# Varying a nanobody against the helix and strands of HxsD

The binder covers a helix and the neighbouring strands on the surface of HxsD, a His-Xaa-Ser system protein from Pseudoxanthomonas. It is a 125-residue nanobody that starts with CDR2 against the helix and CDR3 along the strands. Nothing here is measured: every structure and every effect on binding is a model's prediction.

Target sequence: MDSIELELDAMFFDVDVIARTAYRYSGDFYVLVKSAGANHVVTLRPRTSDIDMADLAARFQTDACDDRLRAQVALHTGDLQRLLMREALESAEPKGDNRL

Starting binder: QVQLVESGGGSVQAGGSLRLSCAASGRTISTDLLAWFRQAPGKERENVAVITSSGGSTYYAESVKGRFTISRDNAKNTVYLQMNSLKPEDTAVYYCAADQDVIFAFGFDWGYDYWGQGTQVTVSS

The two are predicted to dock like this:
């Protein structure tokens, strides 16, 4: 049963993004991701012979781009949440109340 | 030499909980891909859970989602599997596995260089 291999730029795609994408395929495929210099090499082997292999590399790359975008959005949201938490804590701090 | 040693297995009634531990010696596994596998009698070994080297991402077989939790404690050089709401179908030998060069694997047991000897988990109805 044949597998495919594809390479993804390691500077563009971080390891957690690729792992998330690769796991999405684990229902139909055995999945392996290794580092190879400037790239991550993804291997997908179908679990059974009747699994759809059409455009598999392109489908994976599209999903990886989508997952990268999702991760970037989460990062920016987290930065905003940290800023808002910091402002709330600074506003709530007591200031020089000597009456106690 | 590098060793992975599982503990925490045993017998429990359905609905119960167990926590498996896998302690590593001979090398630090803080940057490794870590996984738990299981093999029931007469069945193929299956990947149960994976935690990436970053420690931020965990992945599970569909059959255990919501019931099992993989975690790591890098200070103790140990990986854990918390197993809740256990079912008789969870009866198997459980193995921990580690690899320093693989970023992610699911379903591939040959992608892991280091394996423990296994611990038996038995769930009775």

Numbering runs sequentially along each chain and follows no antibody scheme. Every change is in the binder. Each candidate is compared with the parent sequence, the best design so far, and its changes are dropped unless stated otherwise.

## Candidate 1: T52->L + I103->L + F106->K

In CDR2, T52 hydrogen-bonds to target D16. In CDR3, I103 lies against target V15, V33, K34, S35 and H40, while F106 meets Y23 and S26; their backbones pair with target V33 and V31, respectively. Adding these changes should make binding much weaker. No reliable pose emerges. Losing a hydroxyl and an aromatic ring may both matter, but the effects cannot be separated.

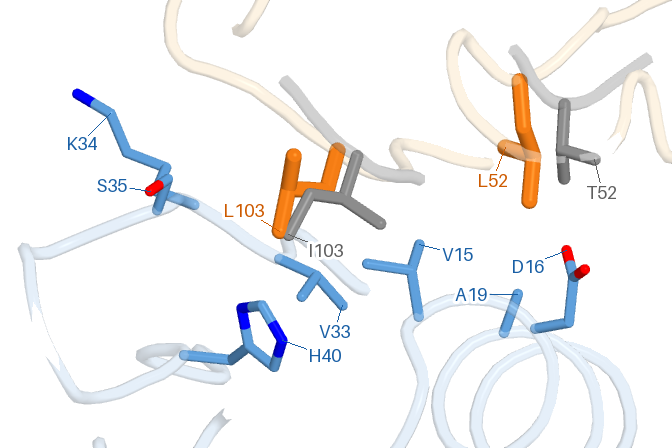
I103->L and T52->L near target V15, D16, V33 and H40, with old side chains gray, new ones orange and target residues blue. In every panel, a dashed line is a polar contact in that particular model; the text follows the consensus of the predictions, so the two can differ.

## Candidate 2: G56->D

G56, in CDR2, has no lasting contact with the target. The predicted outcome of G56->D is a large improvement, and it enters the parent sequence. The new aspartate sits near target D16, where like charges would ordinarily repel, and binder W110 trades target L32 for Y30. These contacts do not explain the gain.

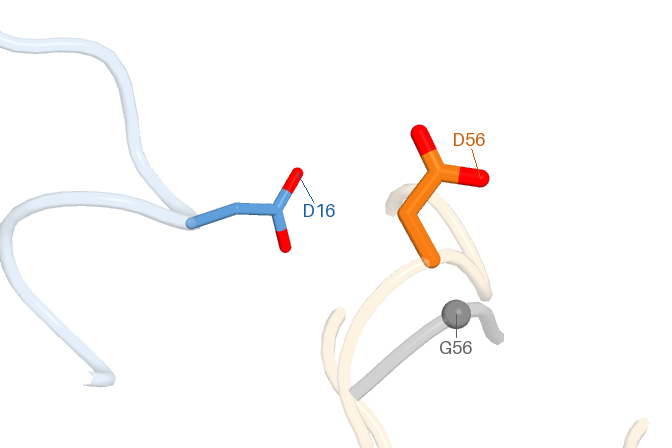
G56->D beside target D16.

## Candidate 3: S54->I

The CDR2 residue S54 hydrogen-bonds to target D16. With S54->I, modelled binding worsens sharply. The isoleucine finds no steady partner, the pose shifts, and binder T52 and S57 also lose their bonds to D16. A new salt bridge from binder D99 to target K34 does not compensate. In this parent, the serine probably supports a polar network around D16.

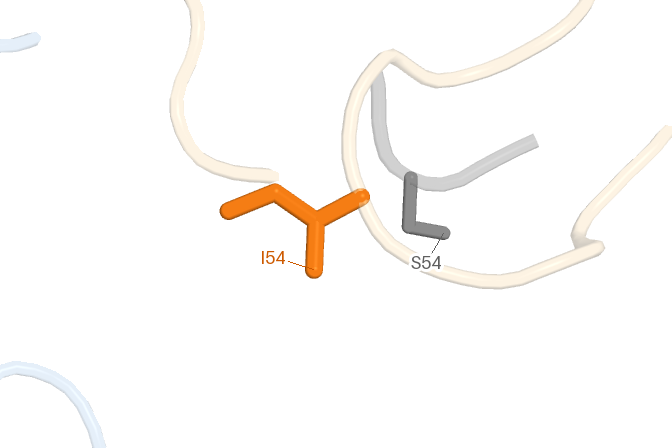
S54->I, with the old binder laid onto the new pose and no target residue close enough to draw.

## Candidate 4: S54->A + D56->F + F104->Y

S54 bonds to target D16, with D56 nearby. F104, in CDR3, rests among target A19, A22, Y23 and V33. Should the binder carry these changes, its predicted affinity falls steeply. Y104 keeps the ring's contacts and adds target V31, but A54 and F56 only graze the target, and binder S57 releases D16. The CDR2 losses are plausible causes, though the added tyrosine hydroxyl may also cost something.

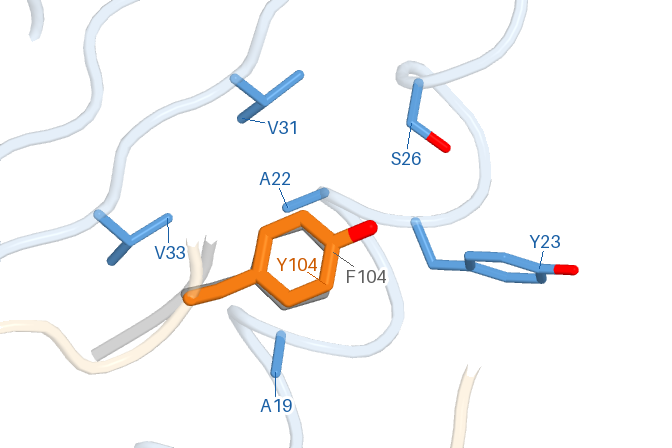
F104->Y among target A19, A22, Y23, V31 and V33.

## Candidate 5: S57->K + Y59->E + F108->V

In CDR2, S57 bonds to target D16, while Y59 covers A19, R20 and Y23 and bonds to the R20 backbone. F108, in CDR3, lies over target Y30, V31 and L32. Adding this set should weaken binding greatly. The complex has no dependable pose, perhaps because aromatic cover is stripped from both helix and strand.

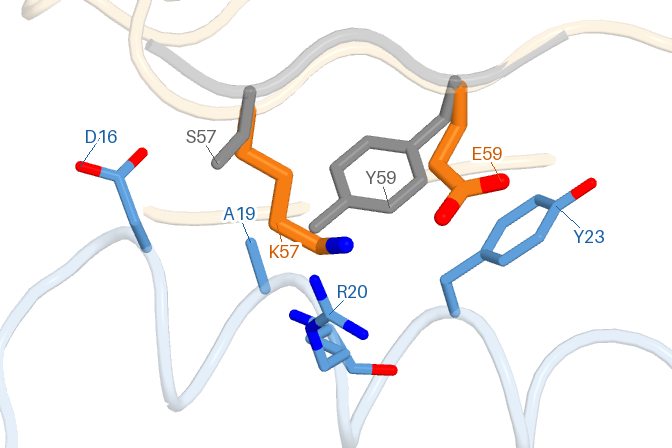
Y59->E and S57->K laid onto the earlier design's pose, near target D16, A19, R20 and Y23.

## Candidate 6: Y59->L + I103->T + F106->I

Y59 lies along the target helix, I103 spans target V15, V33 to S35 and H40, and F106 touches target Y23. The computed outcome is a large loss. L59 loses steady contact, T103 retains only V15 and its backbone bond to V33, and I106 moves to A22, S26 and V31. The pose shifts and CDR2 releases D16, suggesting that these smaller side chains cannot hold the original arrangement.

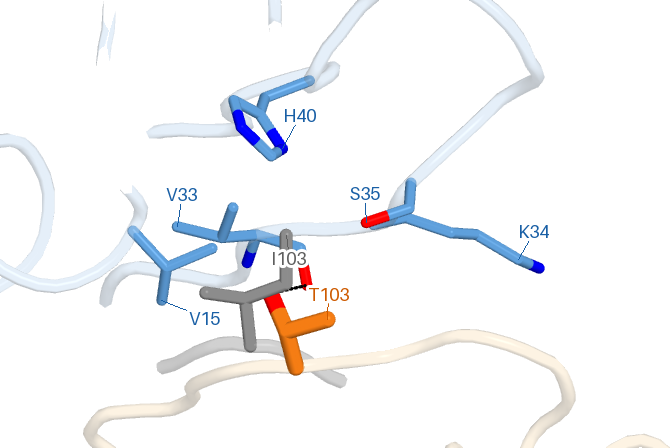
I103->T near target V15, V33, K34, S35 and H40.

## Candidate 7: I103->E + D109->E + W110->E

In CDR3, I103 rests against target H40 and its neighbours, D109 has no steady partner, and W110 leans on target Y30 and R45. Here predicted binding improves, and all three changes join the parent sequence.

E103 still lies along target V15 and V33 to S35, keeps its backbone bond, and now hydrogen-bonds to H40. E110 forms a salt bridge with target R45, while E109 stays free. Binder F106 gains a backbone bond to target V31, although T52, S57 and Y59 lose hydrogen bonds to the helix. Acids plausibly suit this basic part of the target, but no single change can take the credit.

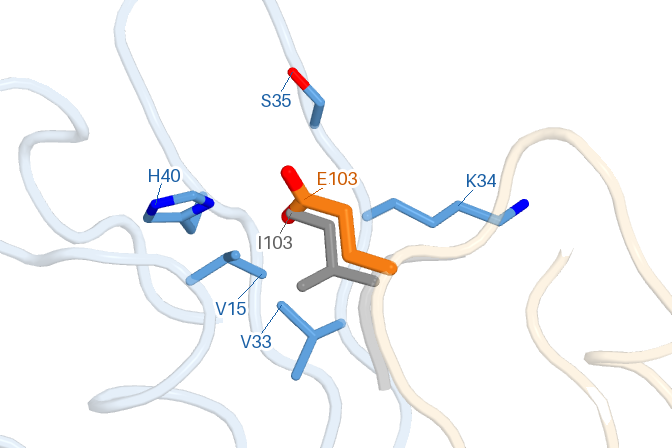
I103->E beside target V15, V33, K34, S35 and H40.

## Candidate 8: E103->V + G107->S + F108->Y

E103 bonds to target H40, G107 skims target Y30 and R47, and F108 covers target Y30 to L32, T43 and R45. If the binder carries this set, its affinity is expected to fall. S107 gains a backbone bond to R47, but V103 loses S35 and H40, Y108 loses T43 and R45, and binder E110's salt bridge disappears. The lost polar pairings may outweigh the new one.

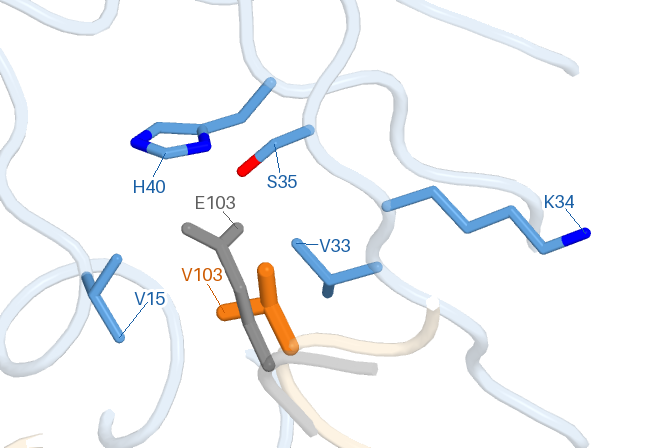
E103->V near target V15, V33, S35 and H40.

## Candidate 9: S54->I

In the current parent, S54 no longer has a steady target contact. Adding S54->I should make binding about the same. The isoleucine also stays clear of the target. The contrast with candidate 3 suggests that the serine matters when it bonds to target D16 and is replaceable otherwise.

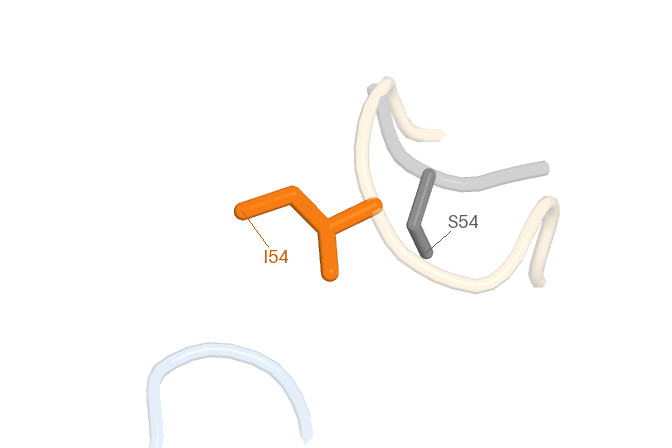
S54->I, with no target residue close enough to draw.

## Candidate 10: F104->V + A105->F + F106->M

F104 sits between the target's helix and strand, A105 brushes target V31 and L32, and F106 meets target Y23 and S26. The modelled outcome is a heavy loss, with no trustworthy pose. A ring at 105 apparently cannot replace the rings on either side, perhaps because adjacent side chains in an extended backbone point in opposite directions.

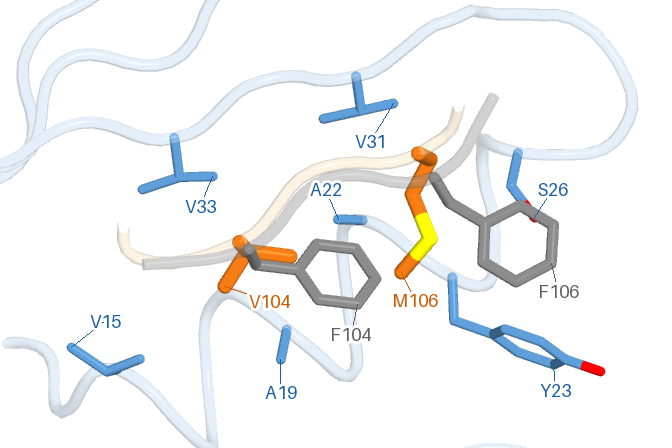
F104->V and F106->M near target A19, A22, Y23, S26 and V31.

## Candidate 11: Y59->K + F104->T + E110->D

Y59 and F104 both touch target A19 and Y23, and E110 pairs with target R45. With these changes, predicted binding worsens greatly. No credible pose is found. Polar replacements probably suit the helix's nonpolar face poorly, and the shorter acid's effect cannot be read separately.

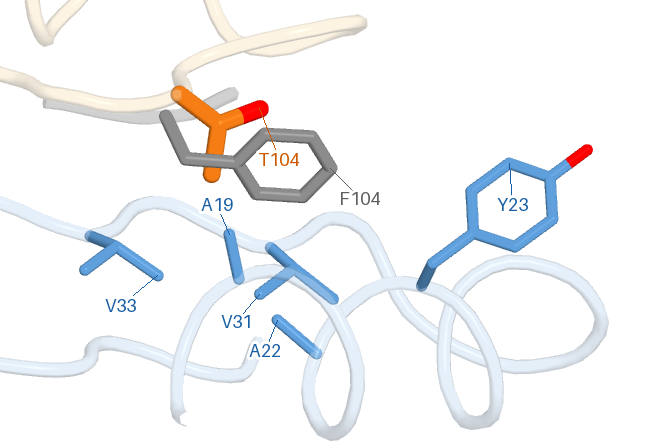
F104->T near target A19, A22, Y23, V31 and V33.

## Candidate 12: Y59->R + E103->I + F106->Y

Y59 covers target A19, R20 and Y23, E103 bonds to target H40, and F106 touches target Y23 and S26. Should the binder take these changes, its computed affinity drops a long way. R59 keeps only Y23, I103 touches H40 without bonding to it, and Y106 loses Y23. The backbone pairing survives, so it appears insufficient without well-fitted side chains.

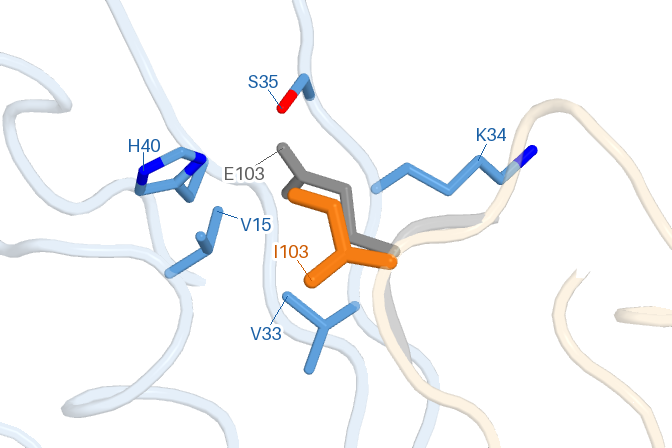
E103->I against target V15, V33, S35 and H40.

## Candidate 13: F104->W

F104 nestles among target A19, A22, Y23, V31 and V33. Adding F104->W should make binding far weaker. Tryptophan keeps those partners, but binder Y59 loses target A19 and R20, and binder F106 loses Y23. The larger ring seems to push its neighbours off the helix.

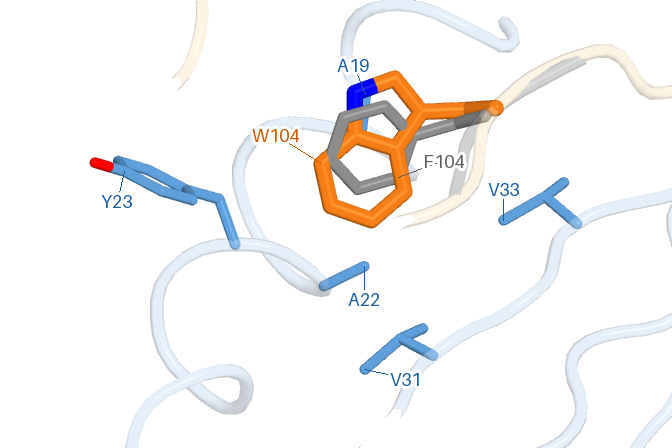
F104->W among target A19, A22, Y23, V31 and V33.

## Candidate 14: V102->A

V102, in CDR3, rests on target L32 and K34. The predicted outcome of V102->A is essentially no change. Alanine only skims that strand, while binder A105 picks up L32. The valine's bulk appears dispensable, possibly because A105 compensates.

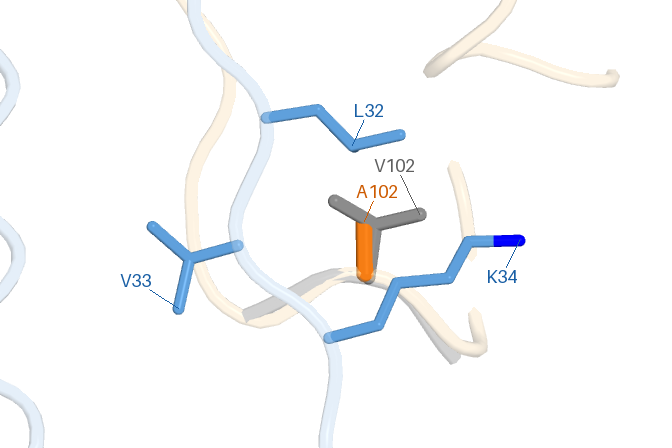
V102->A beside target L32, V33 and K34.

## Candidate 15: V102->P + E103->P + F106->N

V102 touches target L32 and K34, while the backbones of E103 and F106 pair with target V33 and V31. Modelled binding worsens severely, and the pose becomes uncertain. Proline restricts the backbone and has no amide hydrogen to donate, so it may disrupt strand pairing. The acid at 103 and the ring at 106 are lost as well.

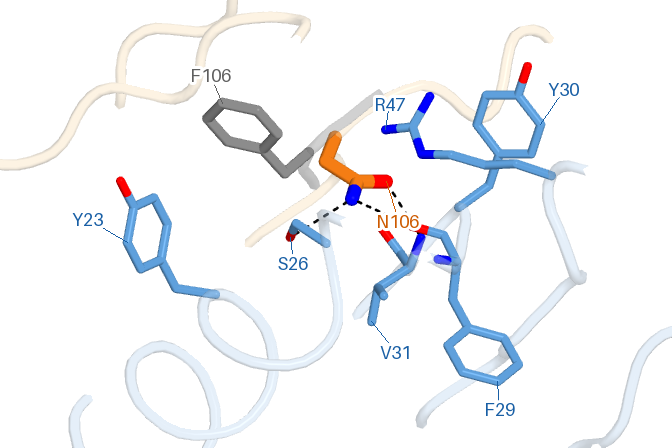
F106->N near target Y23, S26, Y30 and V31.

## Candidate 16: G107->I

G107 passes lightly by target Y30 and R47. If the binder carries G107->I, its affinity is predicted to fall sharply. No convincing pose remains. A bulky, branched side chain may not fit here, or the loop may need a backbone shape that favors glycine.

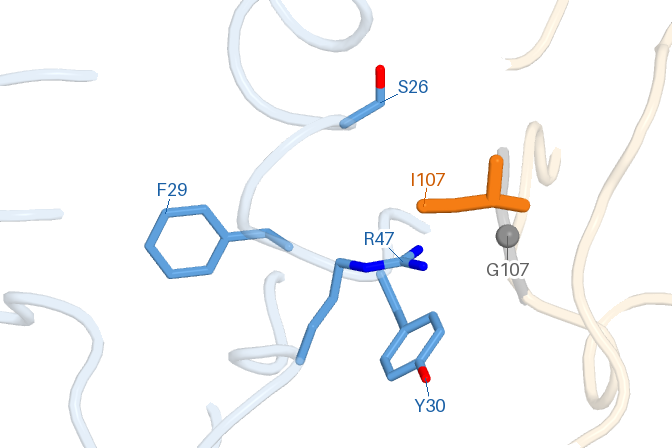
G107->I near target S26, F29, Y30 and R47.

## Candidate 17: A105->V + F106->S + E110->D

A105 grazes target V31 and L32, F106 lies against target Y23 and S26, and E110 bridges to target R45. Adding this combination should weaken binding considerably. The model cannot place the binder reliably. Losing the ring at 106 is a plausible cause, though crowding at 105 or shorter reach at 110 could contribute.

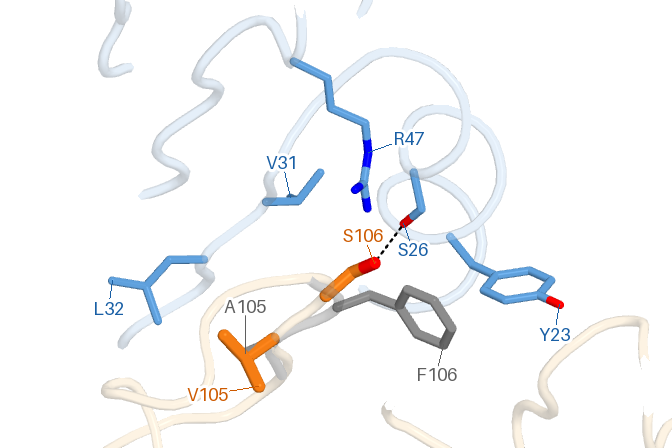
F106->S and A105->V near target Y23, S26, V31 and L32.

## Candidate 18: D32->Y + S54->I + V102->A

Binder D32, in CDR1, and S54 have no steady target contacts; V102 touches target L32 and K34. The computed outcome is an improvement, and all three changes enter the parent sequence.

Binder Y32 stays off the target, and I54 and A102 only brush it. Binder S57 regains its bond to target D16, and A105 meets target L32. Since S54->I and V102->A are each about neutral alone, the gain may come from D32->Y or from the combination. The contacts do not settle which.

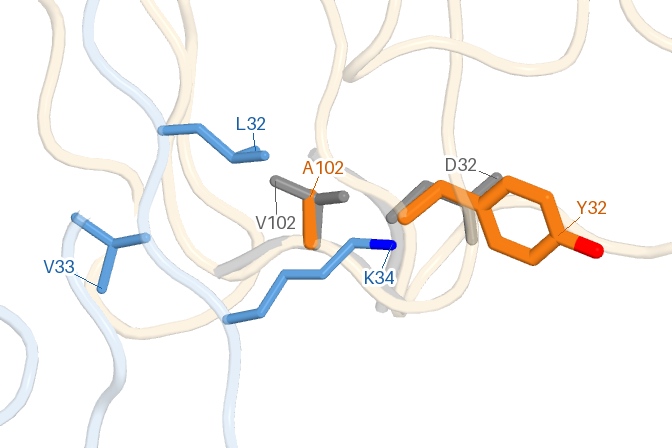
V102->A and D32->Y, with target L32, V33 and K34.

## Candidate 19: F104->D

F104 fills the space bounded by target A19, A22, Y23, V31 and V33. With F104->D, predicted binding worsens drastically. No well-defined pose results. Aspartate probably leaves this nonpolar pocket underfilled while bringing in a charge with no partner.

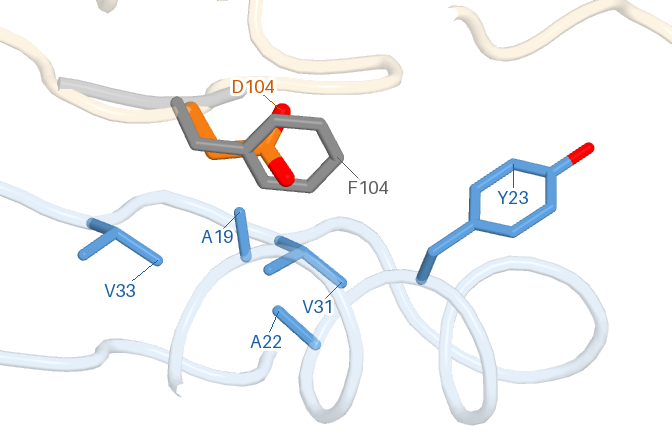
F104->D near target A19, A22, Y23, V31 and V33.

## The final design

Candidate 18 is the best overall, carrying D32->Y + S54->I + G56->D + V102->A + I103->E + D109->E + W110->E. It is predicted to bind far better than the starting design, and its interface is modelled with confidence.

Final binder: QVQLVESGGGSVQAGGSLRLSCAASGRTISTYLLAWFRQAPGKERENVAVITSIGDSTYYAESVKGRFTISRDNAKNTVYLQMNSLKPEDTAVYYCAADQDAEFAFGFEEGYDYWGQGTQVTVSS

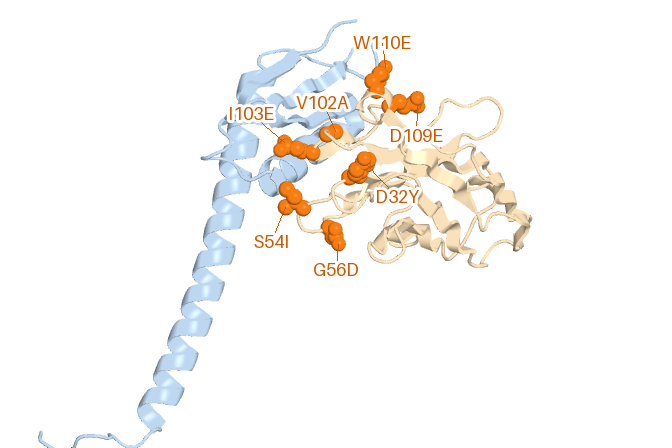
The final complex, with the target pale blue, the binder pale orange and side chains that differ from the start as orange spheres.

## What this target wants from a binder

The predictions favor a CDR3 that pairs its backbone with target V31 and V33 and places phenylalanine at 104 between helix and strand. Both tryptophan and aspartate there are strongly disfavored. Binder Y59 and F106 cover the helix around target Y23, which framework Y60 and K65 also bond to, while F108 covers target Y30 to L32. Every candidate replacing Y59, F106 or F108 fares worse in the models, though always alongside other changes.

Around this core, the predictions favor glutamates at 103 and 110, reaching target H40 and R45, and a CDR2 hydroxyl for target D16, finally supplied by S57. Aspartate at 56 is favored for reasons the contacts leave unclear. Position 102 tolerates alanine, and 54 tolerates isoleucine once its serine no longer bonds to D16.

The models argue against bulk at 107, a wrong-sized or charged side chain at 104 and, less directly, prolines in the pairing strand or removal of the rings that cover the helix.